The site on this sulfhydryl oxidase from Cryptosporidium posed a problem of covering grease. Its N-terminal helix presented a row of phenylalanines and isoleucines, with more nonpolar side chains on the helices nearby and charged groups scattered among them. A 73-residue helical minibinder had to fit that uneven surface while accommodating the charges.

Target sequence: MFLNYIKQFFKKISFCENQIKSQDFDFCQETNYPNNACSAQWMLLYCTISSLDEVPSKEALESIRIFISNLPDTCINTTIGDCYTEKVKNSYELLQKFTTRKEFLVWLCLVENQCRENIGLNLKSCRYSQLINRWK

Starting binder: SERERVLEIIRELMVALAQDPRKILDVMKKHNITLKELERLFDEEVATMTEEDKDEAFRDLMRGVNEELAAAQ

Predicted structure:
Amino acid sequence: MFLNYIKQFFKKISFCENQIKSQDFDFCQETNYPNNACSAQWMLLYCTISSLDEVPSKEALESIRIFISNLPDTCINTTIGDCYTEKVKNSYELLQKFTTRKEFLVWLCLVENQCRENIGLNLKSCRYSQLINRWK
Amino acid sequence: SERERVLEIIRELMVALAQDPRKILDVMKKHNITLKELERLFDEEVATMTEEDKDEAFRDLMRGVNEELAAAQ
Repeated sequence: MFLNYIKQFFKKISFCENQIKSQDFDFCQETNYPNNACSAQWMLLYCTISSLDEVPSKEALESIRIFISNLPDTCINTTIGDCYTEKVKNSYELLQKFTTRKEFLVWLCLVENQCRENIGLNLKSCRYSQLINRWK
Repeated sequence: SERERVLEIIRELMVALAQDPRKILDVMKKHNITLKELERLFDEEVATMTEEDKDEAFRDLMRGVNEELAAAQ
């Protein structure tokens, strides 16, 4: 869990280190790497949730709920960030009922798709096996 | 200890990424370290950790991140 999360974090962000320094936070444009501040925050959400055990401990579940709720400005001053914040607030009771990594991970993907749809972007697959294959 | 130092830097990077990803450069400058060097140190520390150590480290990391994010609101 923790080891895989941190290793994937380093792998995904280290490739963009030079772009961070030279372009004032312009990350690389690969699908698994942040290409701006907004995608970096989405990457953090996906990597953190995917690092959970399939059935996490009570403490891990509470930590993730707090993390999701305390990330109110995922894409600072953007339409997608405002959308995420609204969706989290509207999902508060649902998030309290989740007990599995699958529920959190699929929920996050569905939220991203709702926010992408609002600005005319293509929707992503939210099949759990594909999410785990990409982010774990 | 070195483990505590490495985990502190990782915690600060997570908070930076969550709040304002541009702050990642400030964290790296503050600790005078590159991501490549930090990953190497992390690998060395993880090699000495049991599964129980890893679970505790994750809980401590998430608690610290959540406390800092909550305090900023």

All structures and binding effects here were model predictions, and experiments might show something different. Each variant was built on the template, meaning the best design up to that point.

## Variant 1: positions 17, 22 and 54

The binder received tyrosine in place of Leu17, alanine in place of Arg22 and glutamate in place of Lys54. Judged against the template, its predicted hold on the target was neither firmer nor looser.

Leu17, on the first helix, had rested against the target's Phe9, Ala40 and Leu44. In a shifted pose, tyrosine kept Phe9 but traded the others for Lys12 and Ile13. Ala22, like the arginine, only grazed the target, while Glu54 settled against its Phe2. The binder's Pro21 and Glu39 lost contacts as others formed, so gains and losses may have cancelled. The template was unchanged.

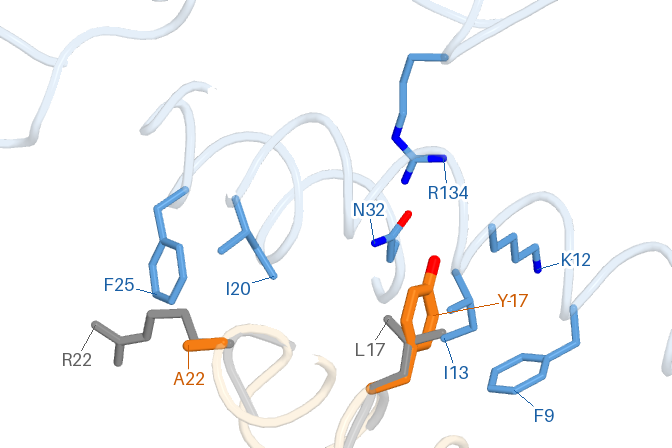
Tyr17 and Ala22 near the target's Phe9, Lys12, Ile13 and Ile20, with the old binder laid onto the new pose (old side chains gray, new ones orange, target residues blue). Each close-up shows one of several predicted models, with close polar atoms joined by dashes; some don't hold up in repeat predictions, and the text doesn't count them.

## Variant 2: positions 14, 35 and 62

Isoleucine in place of Met14, tyrosine in place of Leu35 and asparagine in place of Met62 rendered the binder less potent at binding the target, as modelled.

No reliable pose emerged, leaving only the old contacts to reason from. Met14 had lain against the target's Tyr5, Leu35 against Phe10 and Ile13, and Met62 against Thr48 and Phe67. A branched chain, a large ring or a short polar amide could each have disturbed that packing. None was kept.

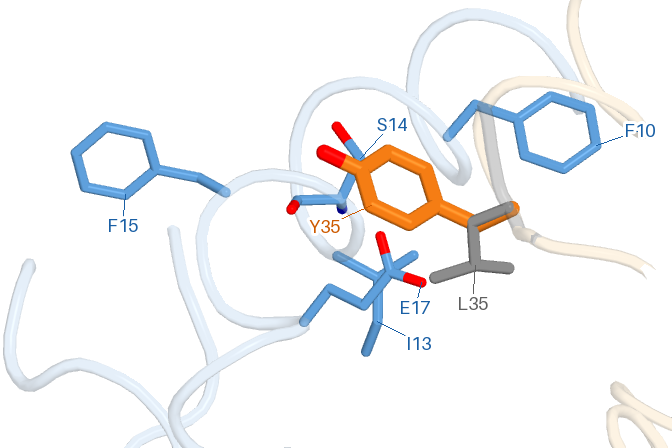
Tyrosine in place of Leu35, laid onto the earlier pose beside the target's Phe10, Ile13 and Ser14.

## Variant 3: positions 20, 24 and 35

This variant had methionine in place of Asp20, valine in place of Ile24 and arginine in place of Leu35. The computed verdict was essentially unchanged binding.

Position 20 made no lasting contact either way, and Val24 lost a faint touch on the target's Phe27. Arg35, on the third helix, left the target's Phe10 but lay along Ile13 and Ser14 and formed a salt bridge with Glu17. Its flexible stem probably stood in for some of the leucine's packing. Elsewhere the binder's Glu39 lost its salt bridge to the target's Lys7, and the template stayed.

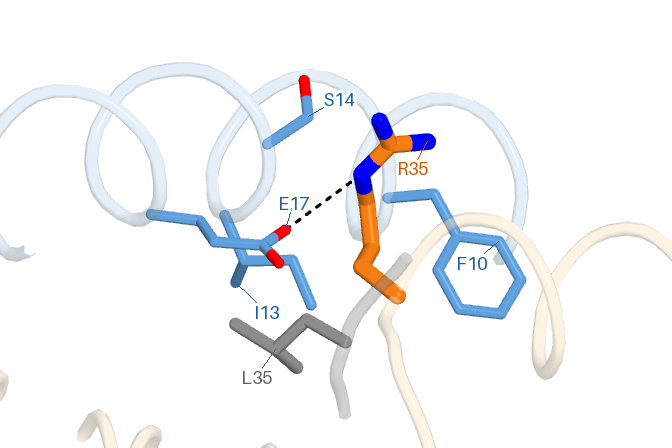
Arginine in place of Leu35, with the target's Phe10, Ile13, Ser14 and Glu17.

## Variant 4: positions 10, 14 and 18

The first helix took serine in place of Ile10, isoleucine in place of Met14 and isoleucine in place of Ala18. Its modelled grip on the target was looser than the template's.

The variant could not be placed with confidence. Ile10 had nestled against the target's Ile6 and Phe10, which a small polar serine would cover poorly. Ala18 had sat close enough for its backbone to hydrogen-bond to the target's Gln41, perhaps leaving little room for branching. Ile14 again appeared in a discarded variant, though never alone.

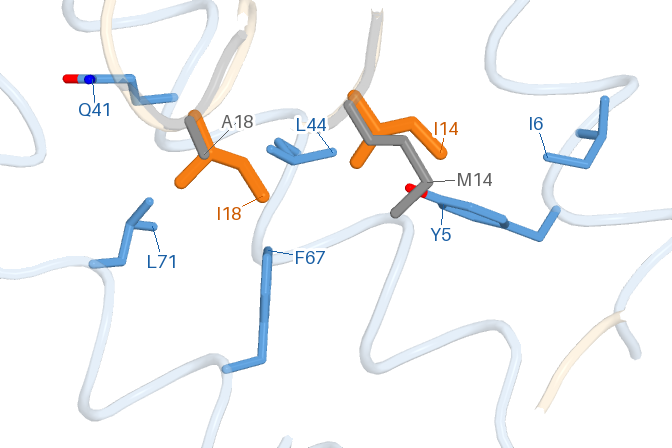
Isoleucines in place of Met14 and Ala18, laid onto the earlier pose near the target's Tyr5, Gln41 and Leu44.

## Variant 5: positions 18, 20 and 24

Tyrosine in place of Ala18, isoleucine in place of Asp20 and tryptophan in place of Ile24 made for a binder predicted to be less potent.

Again the pose was uncertain. Asp20 and Ile24 had offered the target little, so added bulk was a likelier cause than lost contacts. Crowding at position 18, beside the target's Gln41, would fit both this variant and the previous one, although the tryptophan could also have been responsible. The swaps were dropped.

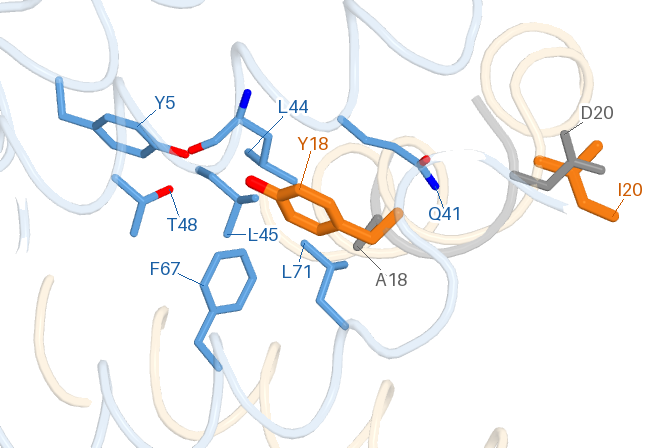
Tyrosine in place of Ala18 and isoleucine in place of Asp20, laid onto the earlier pose near the target's Gln41, Leu44 and Leu45.

## Variant 6: positions 42 and 61

For leucine in place of Phe42 together with tryptophan in place of Leu61, the predicted verdict was reduced binding.

Phe42 had spread its ring across the target's Phe2, Leu3, Ile6 and Phe10, whereas Leu61 had only brushed Phe2 and Ile6. Shrinking one may have opened a gap that enlarging the other could not fill, but no dependable pose was available to check this. The template stood.

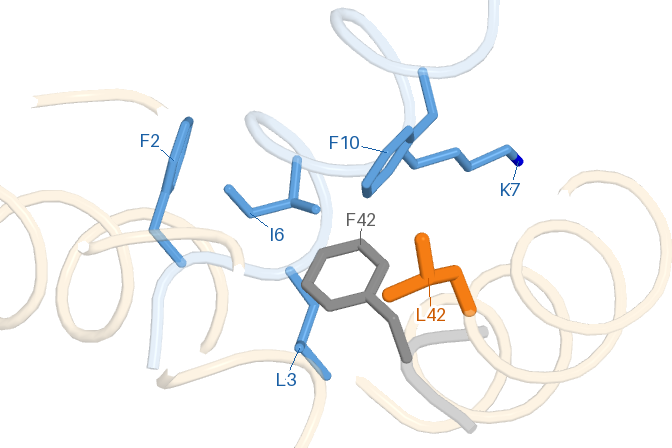
Leucine in place of Phe42, with the target's Phe2, Leu3, Ile6 and Phe10.

## Variant 7: positions 21, 39 and 62

The swaps were lysine in place of Pro21, arginine in place of Glu39 and phenylalanine in place of Met62. Against the template, the computed hold was looser.

The binding geometry was unresolved. Pro21 had tucked its loop against the target's Ala37 and Ala40, a nonpolar spot for a lysine. Arg39 would have brought a positive charge toward the target's Lys7, formerly the glutamate's partner. Phe62 put a rigid ring where a pliable chain had met the target's Thr48 and Phe67. Any of these might have hurt, and none was retained.

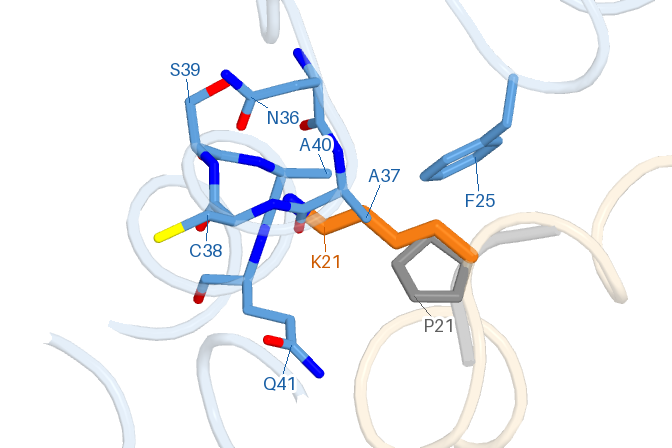
Lysine in place of Pro21, laid onto the earlier pose by the target's Asn36, Ala37 and Ala40.

## Variant 8: positions 19, 46 and 58

Asparagine in place of Gln19, alanine in place of Val46 and leucine in place of Phe58 left the binder less potent in the prediction.

Gln19 had been marginal, but Val46 had covered the target's Leu3, and Phe58 its Met1 and Phe2. Shorter side chains may have exposed that end of the target helix. With no trustworthy pose, this remained a guess, and the template was kept.

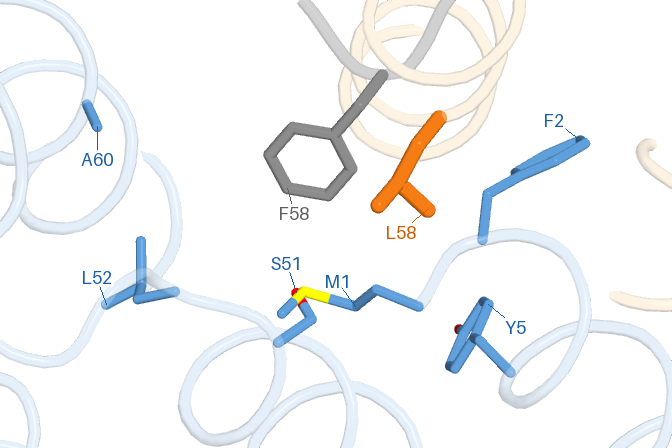
Leucine in place of Phe58, near the target's Met1, Phe2 and Tyr5.

## Variant 9: positions 46, 54 and 66

This variant carried alanine in place of Val46, leucine in place of Lys54 and aspartate in place of Asn66. The modelled verdict was roughly unchanged binding, though without a convincing pose.

Asn66 had hydrogen-bonded to the target backbone at Ser63 and Phe67, and aspartate lacks the amide's donor group. The old contacts thus did not explain the tie, which also cautioned against blaming Ala46 for the previous result. Nothing was carried forward.

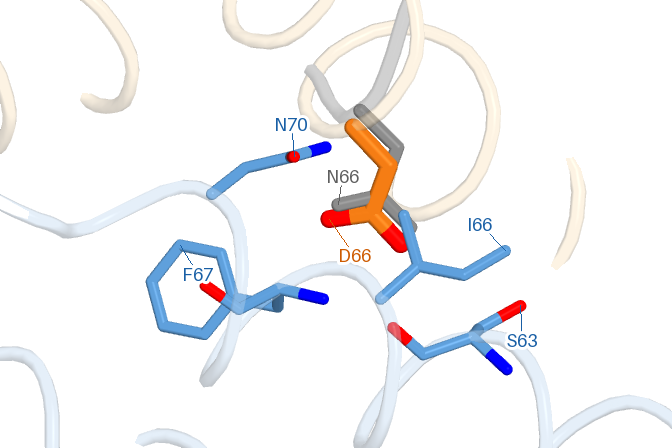
Aspartate in place of Asn66, laid onto the earlier pose with the target's Ser63, Ile66, Phe67 and Asn70.

## Variant 10: positions 17, 25 and 39

The binder took phenylalanine in place of Leu17, phenylalanine in place of Leu25 and alanine in place of Glu39. Judged against the template, its predicted hold was firmer.

Phe17 kept the target's Phe9 and Ala40, let go of Leu44, and reached Ile13, Tyr33, Pro34 and Met43. The binder's Pro21 also moved against the target's Tyr33, Pro34 and Asn36. A wholly nonpolar ring plausibly suited this pocket, which tyrosine had not occupied in the same way. Phe25 retained the target's Ile20 and Lys21, and Ala39 still touched Phe10 while giving up the salt bridge to Lys7. The swaps shared the credit and together formed the new template.

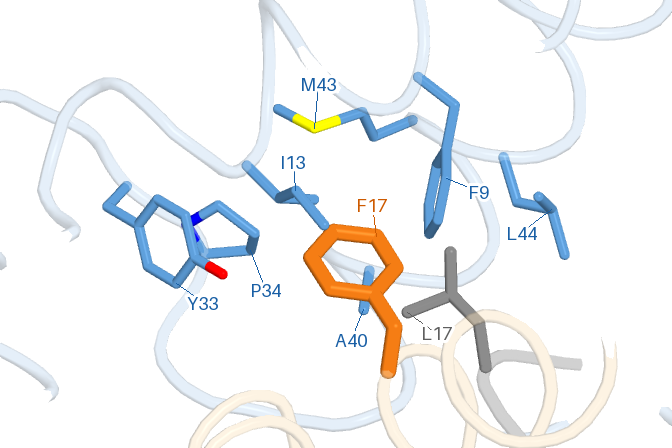
Phenylalanine in place of Leu17, among the target's Phe9, Ile13, Tyr33, Pro34, Ala40 and Met43.

## Variant 11: positions 59 and 62

Alanine in place of Arg59 and tyrosine in place of Met62 rendered the binder far less potent, according to the prediction.

In the template, Arg59 had formed a salt bridge with the target's Glu59, and Met62 had fitted against Tyr5 and Phe67. The variant found no secure pose and was discarded. Asparagine, phenylalanine and tyrosine at 62 had now each accompanied a decline, suggesting a need for a flexible nonpolar chain, although the lost ion pair could have contributed.

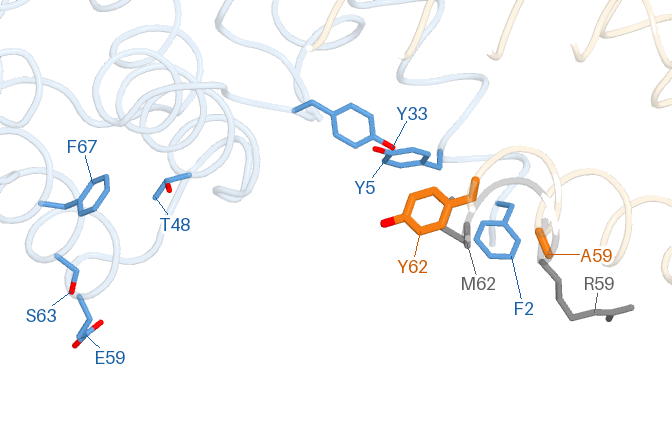
Tyrosine in place of Met62 and alanine in place of Arg59, near the target's Tyr5, Glu59 and Phe67.

## Variant 12: positions 25, 29 and 35

With aspartate in place of Phe25, threonine in place of Lys29 and tryptophan in place of Leu35, the computed verdict was sharply reduced binding.

No credible pose resulted. Lys29 had made no regular contact, but Asp25 replaced the ring covering the target's Ile20 and Lys21 with a short charged group. Trp35 may have been too broad for the space by the target's Phe10, Ile13 and Ser14, consistent with tyrosine faring poorly there and slender arginine being tolerated. The template remained.

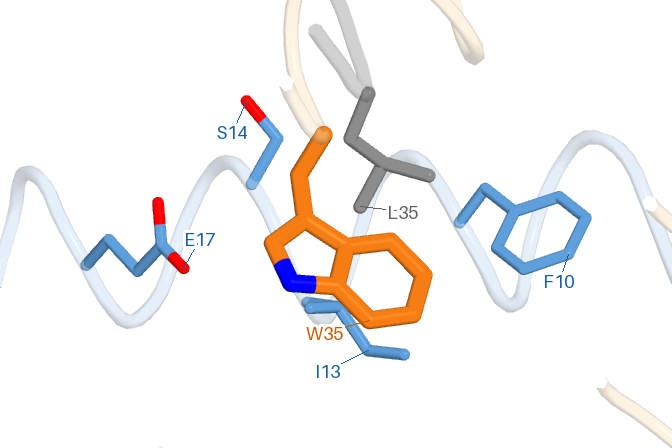
Tryptophan in place of Leu35, beside the target's Phe10, Ile13, Ser14 and Glu17.

## Variant 13: positions 54, 57 and 58

The fourth helix received glutamine in place of Lys54, serine in place of Ala57 and methionine in place of Phe58. The modelled hold on the target was firmer than the template's.

Gln54 and Ser57 stayed against the target's Phe2, and Met58 kept Phe2 and Tyr5 while releasing Met1. An unbranched methionine may have adapted to those rings better than the earlier leucine. The binder's Met62 regained the target's Thr48. Its Asp55 no longer sat near the target's like-charged Glu59, although Arg59 also lost its salt bridge there. No single cause stood out, and all three swaps entered the template.

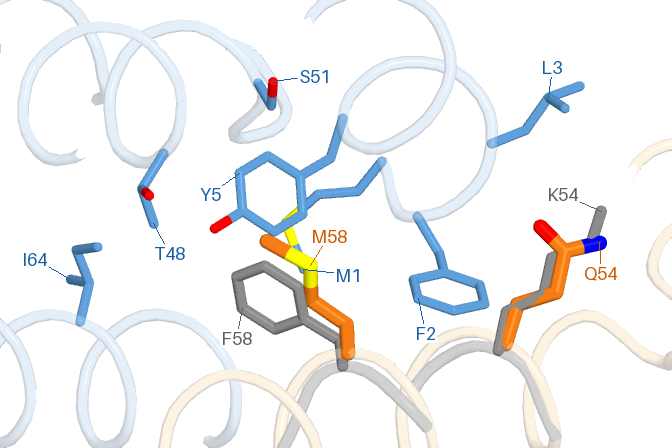
Methionine in place of Phe58 and glutamine in place of Lys54, near the target's Met1, Phe2 and Tyr5.

## Variant 14: positions 17, 19 and 54

Aspartate in place of Phe17, tryptophan in place of Gln19 and leucine in place of Gln54 yielded a much less potent binder in the model.

The pose was too uncertain to read. Asp17 was the leading suspect, since a carboxylate would be costly to bury among the target's Phe9, Tyr33, Pro34 and Met43. Trp19 added bulk where glutamine had skimmed the target's Ala37, while Leu54, at the position facing Phe2, had previously appeared in a tie. None was adopted.

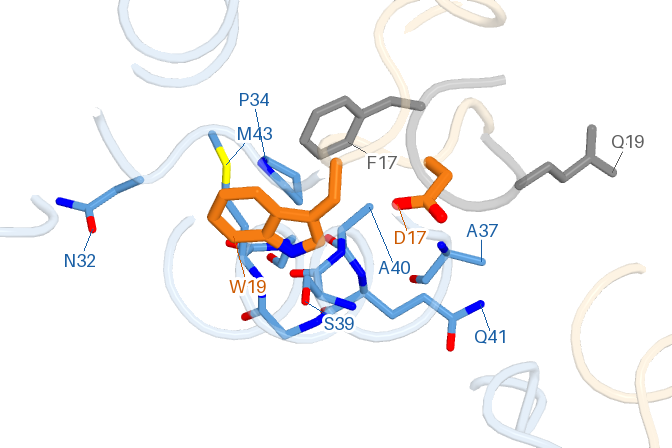
Aspartate in place of Phe17 and tryptophan in place of Gln19, laid onto the earlier pose near the target's Pro34, Ala37, Ala40 and Met43.

## Variant 15: positions 23 and 65

The predicted verdict on arginine in place of Lys23 and isoleucine in place of Val65 was improved binding.

Neither residue at loop position 23 engaged the target consistently. Val65 had only just reached the target's Leu44 and Phe67, whereas Ile65 sat properly against Phe67. Its extra carbon probably closed a small gap, though that swap was not tested alone. Both joined the template.

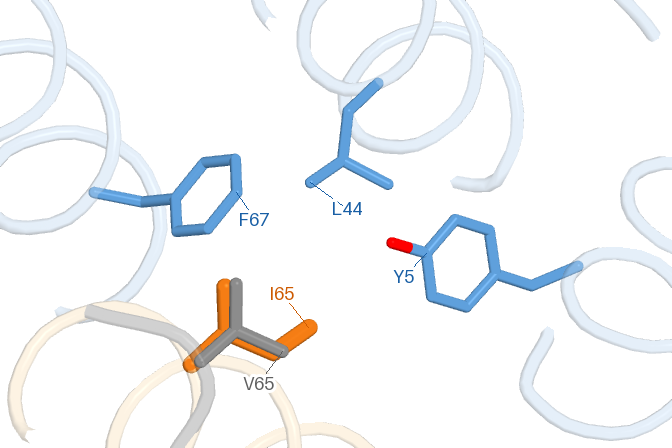
Isoleucine in place of Val65, with the target's Tyr5, Leu44 and Phe67.

## Variant 16: positions 28, 36 and 43

This variant had leucine in place of Met28, glutamate in place of Lys36 and glutamate in place of Asp43. Compared with the template, its computed hold was firmer.

Positions 28 and 36 had no stable target contact before or after. Asp43 had formed a salt bridge with the target's Lys7, while Glu43 simply lay against it. These contacts did not explain the gain, though glutamate's greater helix preference over aspartate might have helped. All three swaps were kept.

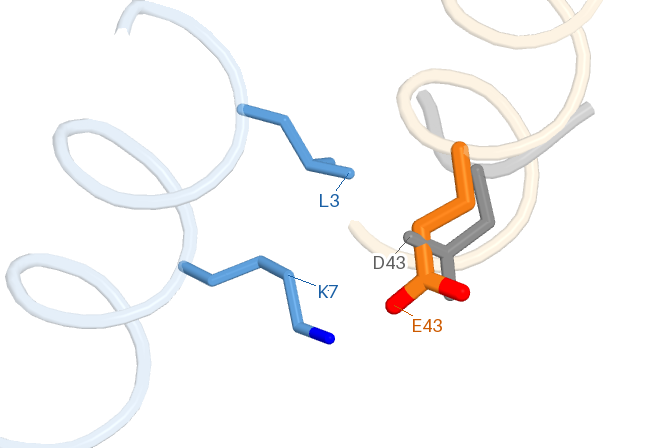
Glutamate in place of Asp43, beside the target's Leu3 and Lys7.

## The resulting design

Variant 16 was the best overall, combining the swaps of variants 10, 13, 15 and 16. It had a confidently modelled interface and was predicted to bind far better than the start.

Final binder: SERERVLEIIRELMVAFAQDPRRIFDVLKKHNITLEELARLFEEEVATMTEEDQDESMRDLMRGINEELAAAQ

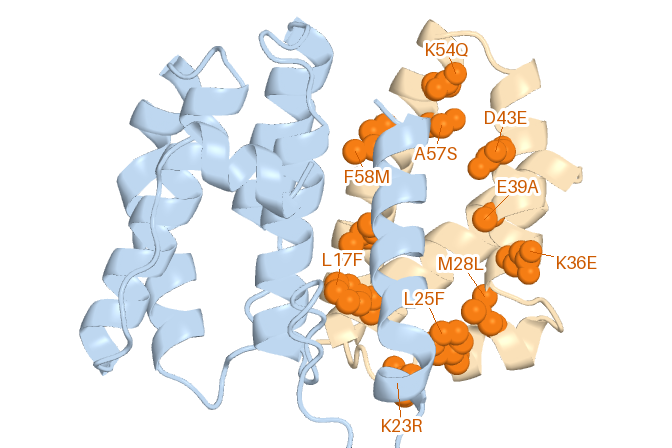
The whole final complex, with the target pale blue, the binder pale orange and side chains that differ from the start as orange spheres.

## What the target asked of a binder

Because swaps always came in groups, preferences at single positions were inferences. The predictions favored continuous nonpolar cover of the target's N-terminal helix: the binder's Ile10 and Phe42 over Ile6, Leu35 on Phe10 and Ile13, Met14 on Tyr5 and Phe9, and Met58 against Phe2 and Tyr5. They also favored phenylalanine at binder position 17, joining Pro21 against the target's Tyr33 and Pro34, and phenylalanine at 25 over Ile20. At the target's Phe67, they favored the binder's flexible Met62 and an isoleucine at 65.

The predictions weighed against aspartate at binder positions 17 or 25, bulk at 18, large rings at 35 or 62, and smaller side chains at 10 or 42. Salt bridges to the target's Lys7 and Glu59 disappeared as predicted binding improved, so well-fitted nonpolar side chains appeared to matter more than ion pairs.